# Tuning a nanobody against ribonuclease H

The target is a ribonuclease H from the leotiomyceta fungi: MVYGINLYADGGCRGNGNGQPGAIGAAAVLFKKRPGRWRSKHSVALPRNPPPTNQCAELTAVILALSKALEEYDKMLTQPRFDVTIHVDSKYAIGCMTEWIHKWRRNGWTNQRGEPVANRDLIMKASALDQRLKQLGSVYYQWIPRDENWRADQLCNENMDRQPIYI

The starting nanobody is: EVQLVESGGGLVQAGGSLRLFCAASGFPLFIYSMAWLRQAPGKRREWVALIRLFGTTYYADSVKDRFTISRDNAKNTVSLQMNSLKPEDTAIYFCARVVNREARLWGQGTQVTVSS

Residues are numbered sequentially along each chain, not by an antibody scheme. All structures and outcomes here are computed predictions, plausible but untested by experiment.

The nanobody sits against a mostly helical surface. In CDR1, F30, I31 and Y32 cover target K125, A128, L129 and R132. In CDR2, R52 lies near target K75, while L53 and F54 meet the helix bearing target S67 and E71. In CDR3, N100 and R101 hydrogen-bond to the target backbone around D74.

## Step 1: F54→E

In CDR2, F54 touches target V44, L64 and S67, and its backbone hydrogen-bonds to target E71. Changing it to glutamate is predicted to diminish binding.

The glutamate lies against target E71 and near D74. Lost nonpolar contact and charge repulsion probably outweigh a new salt bridge between binder R52 and target D74.

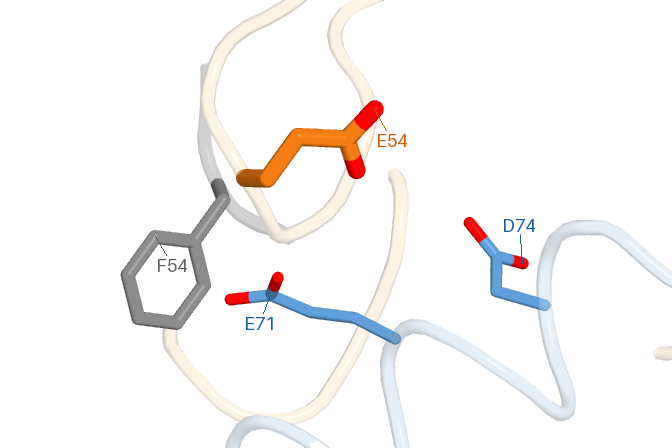
F54→E beside target E71 and D74, with the old side chain gray, the new one orange and target residues blue. The close-ups each come from a single predicted structure, whose polar contacts are dashed; the text goes by what most predictions agree on, which may be fewer bonds.

## Step 2: L53→G

Glycine replaces the neighboring L53, which rests against target S67, L70 and E71. Predicted binding diminishes.

The variant cannot be placed reliably. Removing the side chain may both empty a contact patch and loosen the loop.

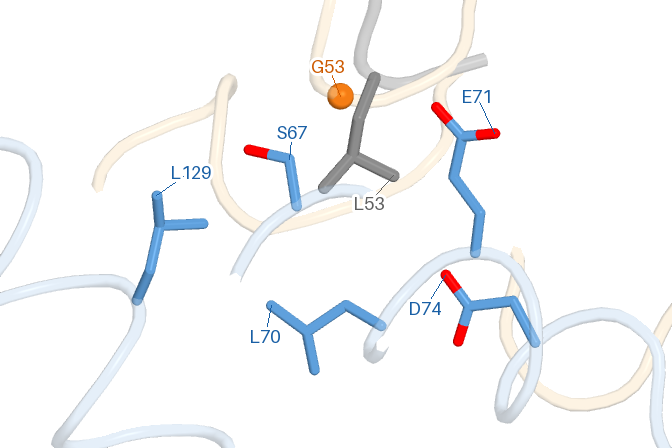
L53→G with target S67, L70, E71, D74 and L129.

## Step 3: R101→H

R101 in CDR3 lies along target K75 and L77 and hydrogen-bonds to the backbone of target D74 and K75. Histidine here is predicted to diminish binding sharply.

No dependable pose emerges, but a short, rigid ring may be unable to follow arginine's path.

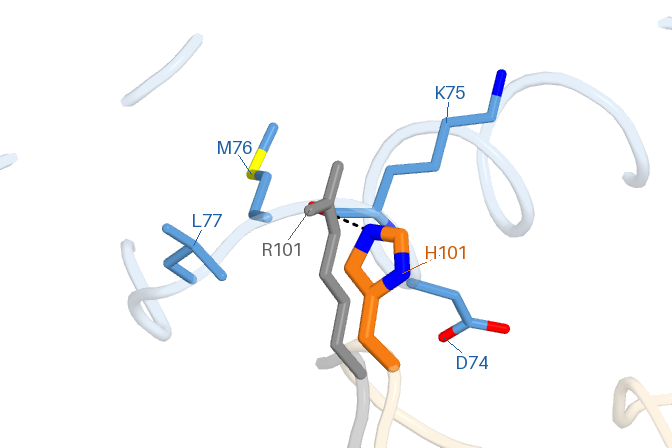
R101→H with target D74, K75, M76 and L77.

## Step 4: V99→Y

V99, also in CDR3, only grazes target Y73, D74 and R132. Changing it to tyrosine greatly diminishes predicted binding.

The resulting pose is uncertain. Light contact need not mean spare room, and the ring may crowd the interface.

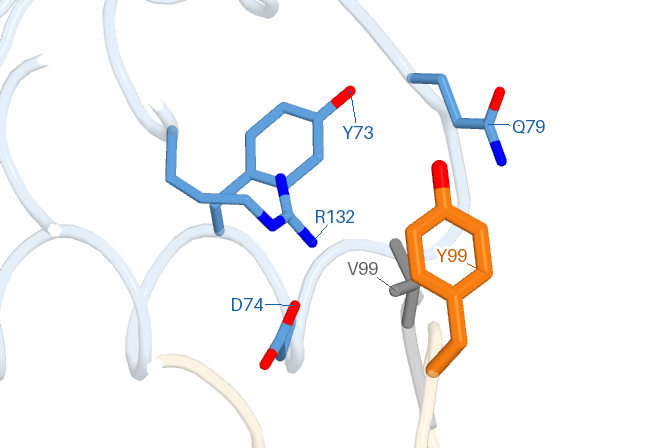
V99→Y with target Y73, D74, Q79 and R132.

## Step 5: L53→Q

Glutamine takes the place of binder L53 against target S67, L70 and E71. The change is predicted to diminish binding severely.

Again the placement is unclear. Together with the glycine result, this suggests that the site needs nonpolar bulk.

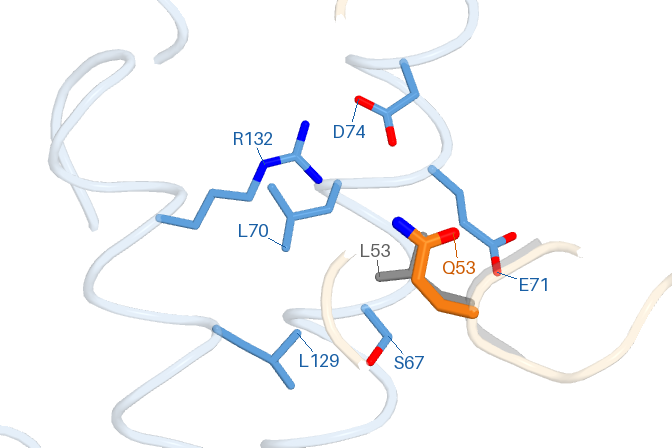
L53→Q, overlaid on the earlier pose, near target S67, L70 and E71.

## Step 6: E102→R

E102 in CDR3 has no stable contact with the target. Reversing its charge with arginine is predicted to boost binding, and the change is carried forward.

Arginine makes no lasting contact either, so the contacts do not explain the gain.

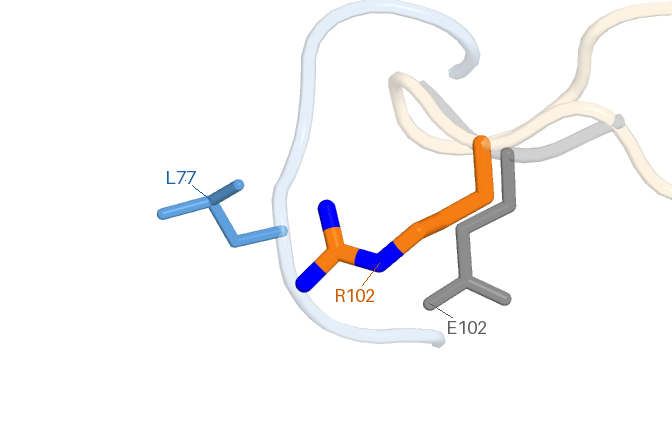
E102→R with target L77.

## Step 7: R101→F

In the best design so far, which now carries R102, phenylalanine replaces R101 alongside target K75 and L77. Modelled binding diminishes steeply.

The ring keeps the backbone bond to target D74 and the contact with K75, but loses L77. As with histidine, a ring seems to fit less well than a flexible chain.

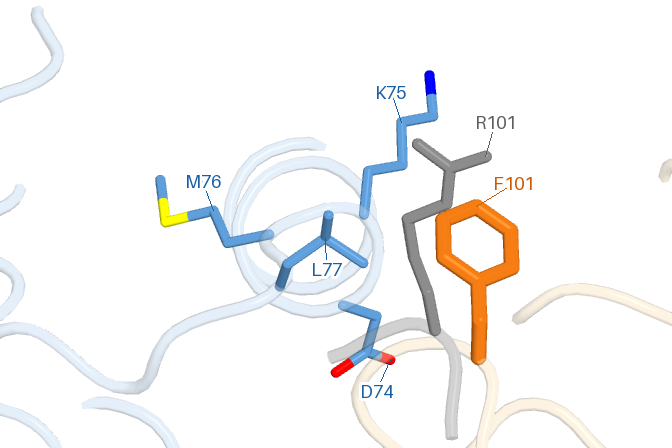
R101→F with target D74, K75, M76 and L77.

## Step 8: S33→D

S33 in CDR1 just brushes target D74. An aspartate here is expected to diminish binding greatly.

The variant has no trustworthy pose, though repulsion from the acidic target residues D74 and E71 is a plausible cause.

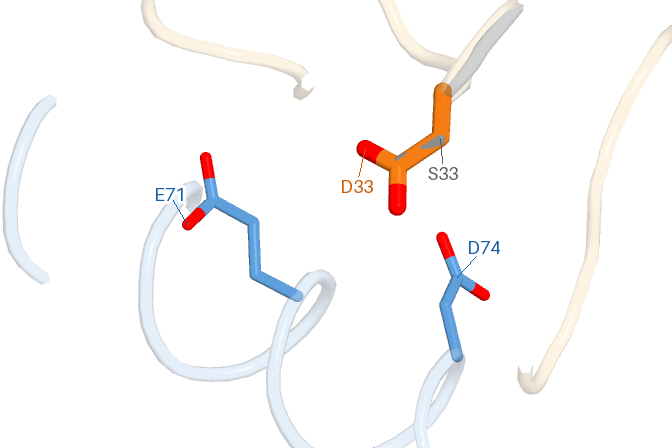
S33→D, overlaid on the earlier pose, with target E71 and D74.

## Step 9: R52→Y

R52 in CDR2 touches target E71 and K75, bringing its positive charge close to the lysine's. Switching to tyrosine boosts predicted binding, so Y52 joins R102 in the best design so far.

Tyrosine spans target E71, D74 and K75. Binder S33 gains a backbone hydrogen bond to target D74, and binder F54 trades target V44 for H42. Relief of repulsion and a broader contact surface probably both help.

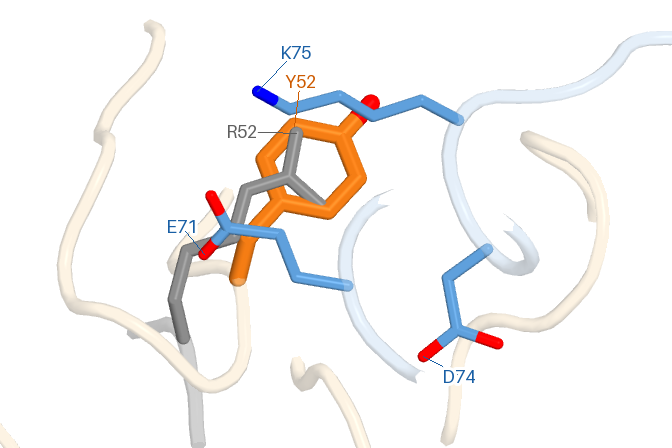
R52→Y with target E71, D74 and K75.

## Step 10: S33→D

Aspartate is tried again at binder S33, which now touches and hydrogen-bonds to target D74. It is predicted to diminish binding heavily.

The pose is again unresolved. The change likely swaps a hydrogen-bond donor for a charge that target D74 repels.

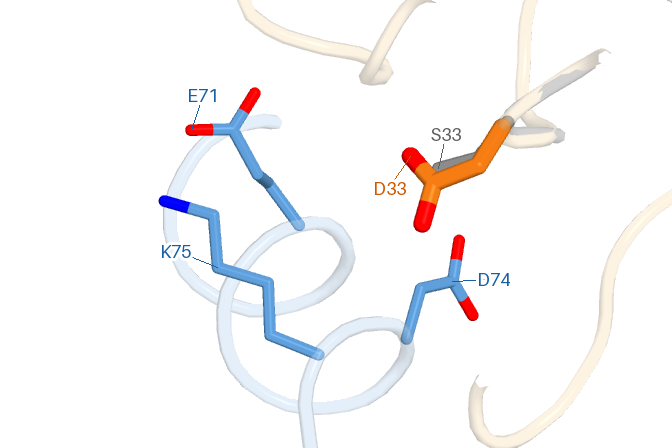
S33→D, overlaid on the earlier pose, with target E71, D74 and K75.

## Step 11: F54→L

Binder F54 now contacts target V29, H42, L64, S67, K68 and E71. Leucine in its place is predicted to boost binding, and it is kept alongside Y52 and R102.

Leucine retains target H42, S67 and K68 and the backbone bond to E71. It touches less of the target, so the benefit may come from an easier fit.

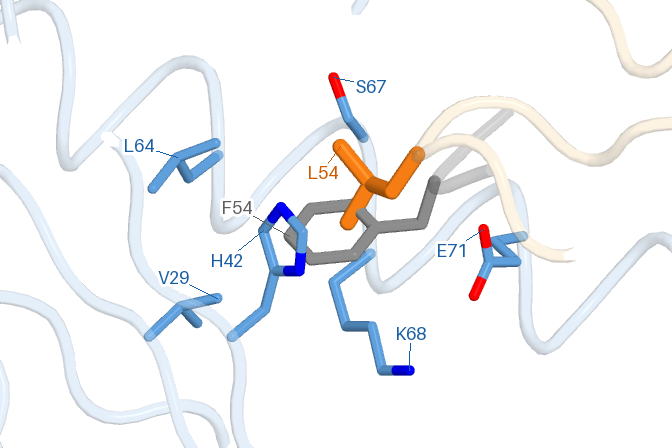
F54→L with target V29, H42, L64, S67, K68 and E71.

## Step 12: Y52→N

Asparagine replaces binder Y52, whose ring covers target E71, D74 and K75. Computed binding diminishes sharply.

Asparagine reaches only target E71, and binder S33 loses its hold on target D74. New hydrogen bonds from binder S33 and N100 apparently cannot compensate. Simply removing the original positive charge therefore seems insufficient without the ring's coverage.

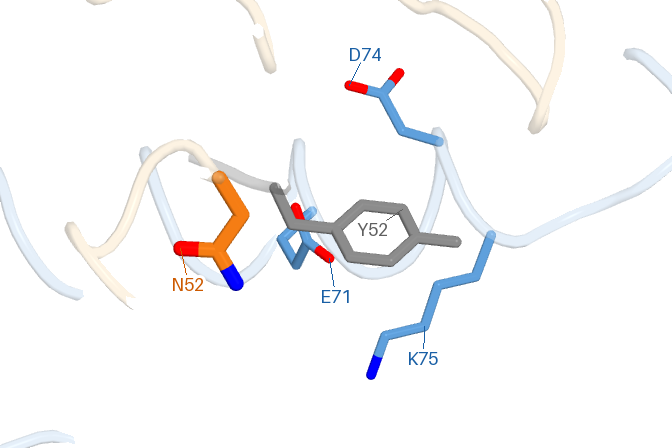
Y52→N with target E71, D74 and K75.

## Step 13: N100→A

N100 in CDR3 hydrogen-bonds to the backbone of target Y73, D74 and T78, and touches Y73 and Q79. With alanine, predicted binding is about the same, and N100 stays.

Alanine still touches target Y73 and Q79 and keeps a backbone bond to D74. Asparagine's extra bonds may add little because they replace bonds to water.

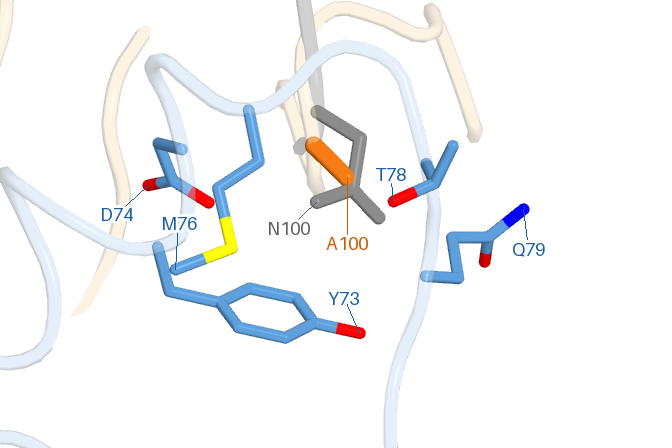
N100→A with target Y73, D74, M76, T78 and Q79.

## Step 14: L54→Y

Binder L54, nestled against target H42, S67 and K68, becomes tyrosine. This is predicted to diminish binding greatly.

The backbone bond to target E71 survives, but the ring shifts from target H42 and K68 toward V44 and L64. Its bulk and polar hydroxyl may suit that nonpolar patch poorly.

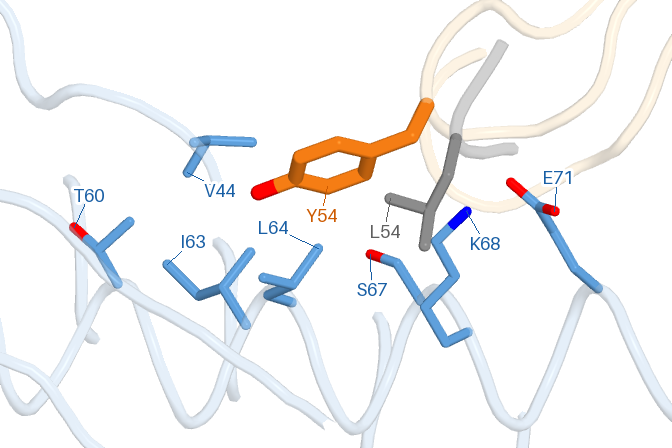
L54→Y amid target V44, L64, S67, K68 and E71.

## Step 15: R101→Q

Glutamine replaces binder R101, which touches target K75 and L77 and bonds to the backbone of D74 and K75. Predicted binding is essentially unchanged, and R101 is retained.

Glutamine reproduces all these contacts. A flexible chain with a hydrogen-bond donor appears to matter more than positive charge.

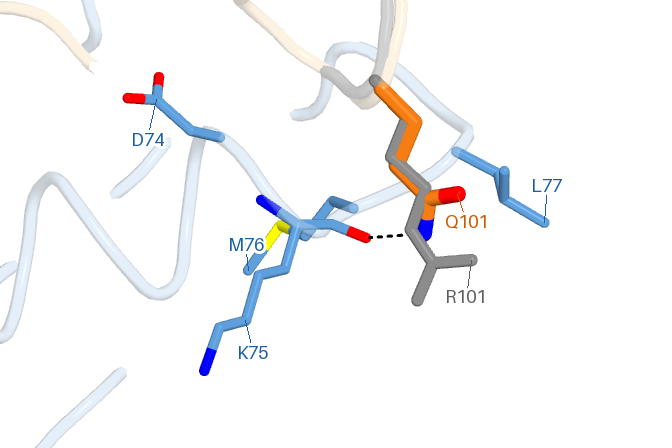
R101→Q with target D74, K75, M76 and L77.

## Step 16: L54→V

Binder L54, in contact with target H42, S67 and K68, is shortened to valine. Modelled binding holds roughly level, so L54 remains.

Valine gives up target H42 but rests against E71, which gains hydrogen bonds from binder L53 and T56. These shifts may offset one another.

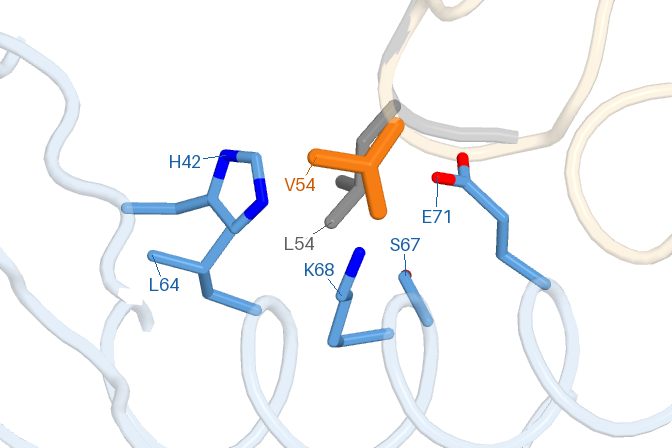
L54→V with target H42, L64, S67, K68 and E71.

## Step 17: Y32→E

Y32 in CDR1 leans on target R132. Changing it to glutamate is predicted to diminish binding severely.

A salt bridge to target R132 forms, but backbone bonds from binder I31 to target R132 and from binder S33 to target D74 disappear. The ring probably helps seat the loop in a way that a charge pair cannot.

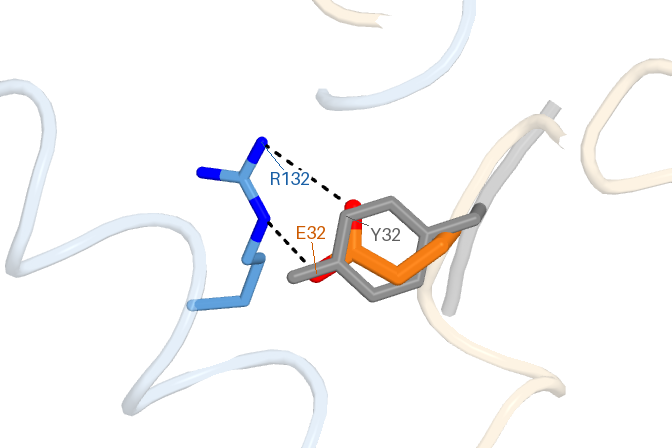
Y32→E with target R132.

## Step 18: S33→R

Arginine replaces binder S33, the hydrogen-bonding partner of target D74. Predicted binding diminishes greatly.

Arginine bonds to the backbone of target D74, but binder Y52 loses target D74 and K75, and binder V99 loses target Y73. Despite its complementary charge, it seems too large for this spot.

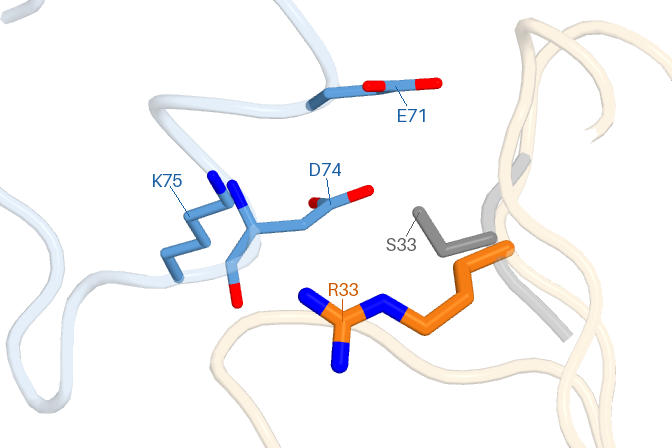
S33→R with target E71, D74 and K75.

## The resulting design: R52→Y/F54→L/E102→R

The best design overall carries R52→Y/F54→L/E102→R. Together these changes are predicted to boost binding greatly over the start, with a confidently modelled interface.

Its sequence is: EVQLVESGGGLVQAGGSLRLFCAASGFPLFIYSMAWLRQAPGKRREWVALIYLLGTTYYADSVKDRFTISRDNAKNTVSLQMNSLKPEDTAIYFCARVVNRRARLWGQGTQVTVSS

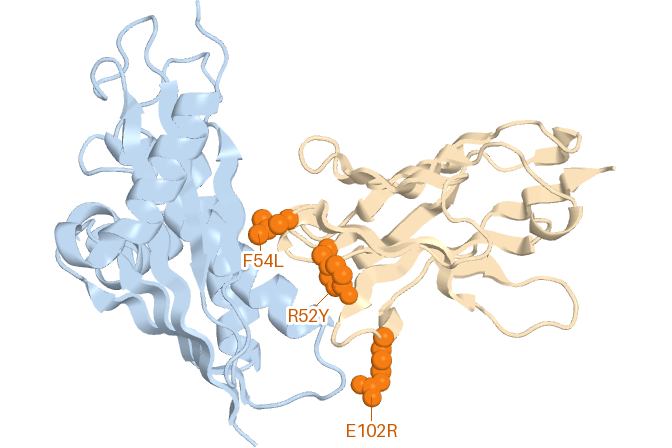
The final complex, with the target pale blue, the binder pale orange and the changed side chains as orange spheres.

## What this target wants

The predictions favor an interface centered on target E71, D74 and K75, with binder F30, I31 and Y32 covering the helix from target K125 to R132. In CDR1, they favor keeping the ring at 32 and the small serine at 33. In CDR2, they prefer a broad, neutral tyrosine at 52, leucine at 53 and an aliphatic leucine or valine at 54.

In CDR3, they favor a compact valine at 99 and backbone bonds to target D74 from 100 and 101. Position 100 accepts asparagine or alanine, while 101 suits a flexible arginine or glutamine. Arginine is preferred to glutamate at 102, for reasons that remain unclear.

On the binder, the predictions argue against acids at 32, 33 or 54, arginine at 33, asparagine at 52, glycine or glutamine at 53, and aromatic rings at 54, 99 or 101.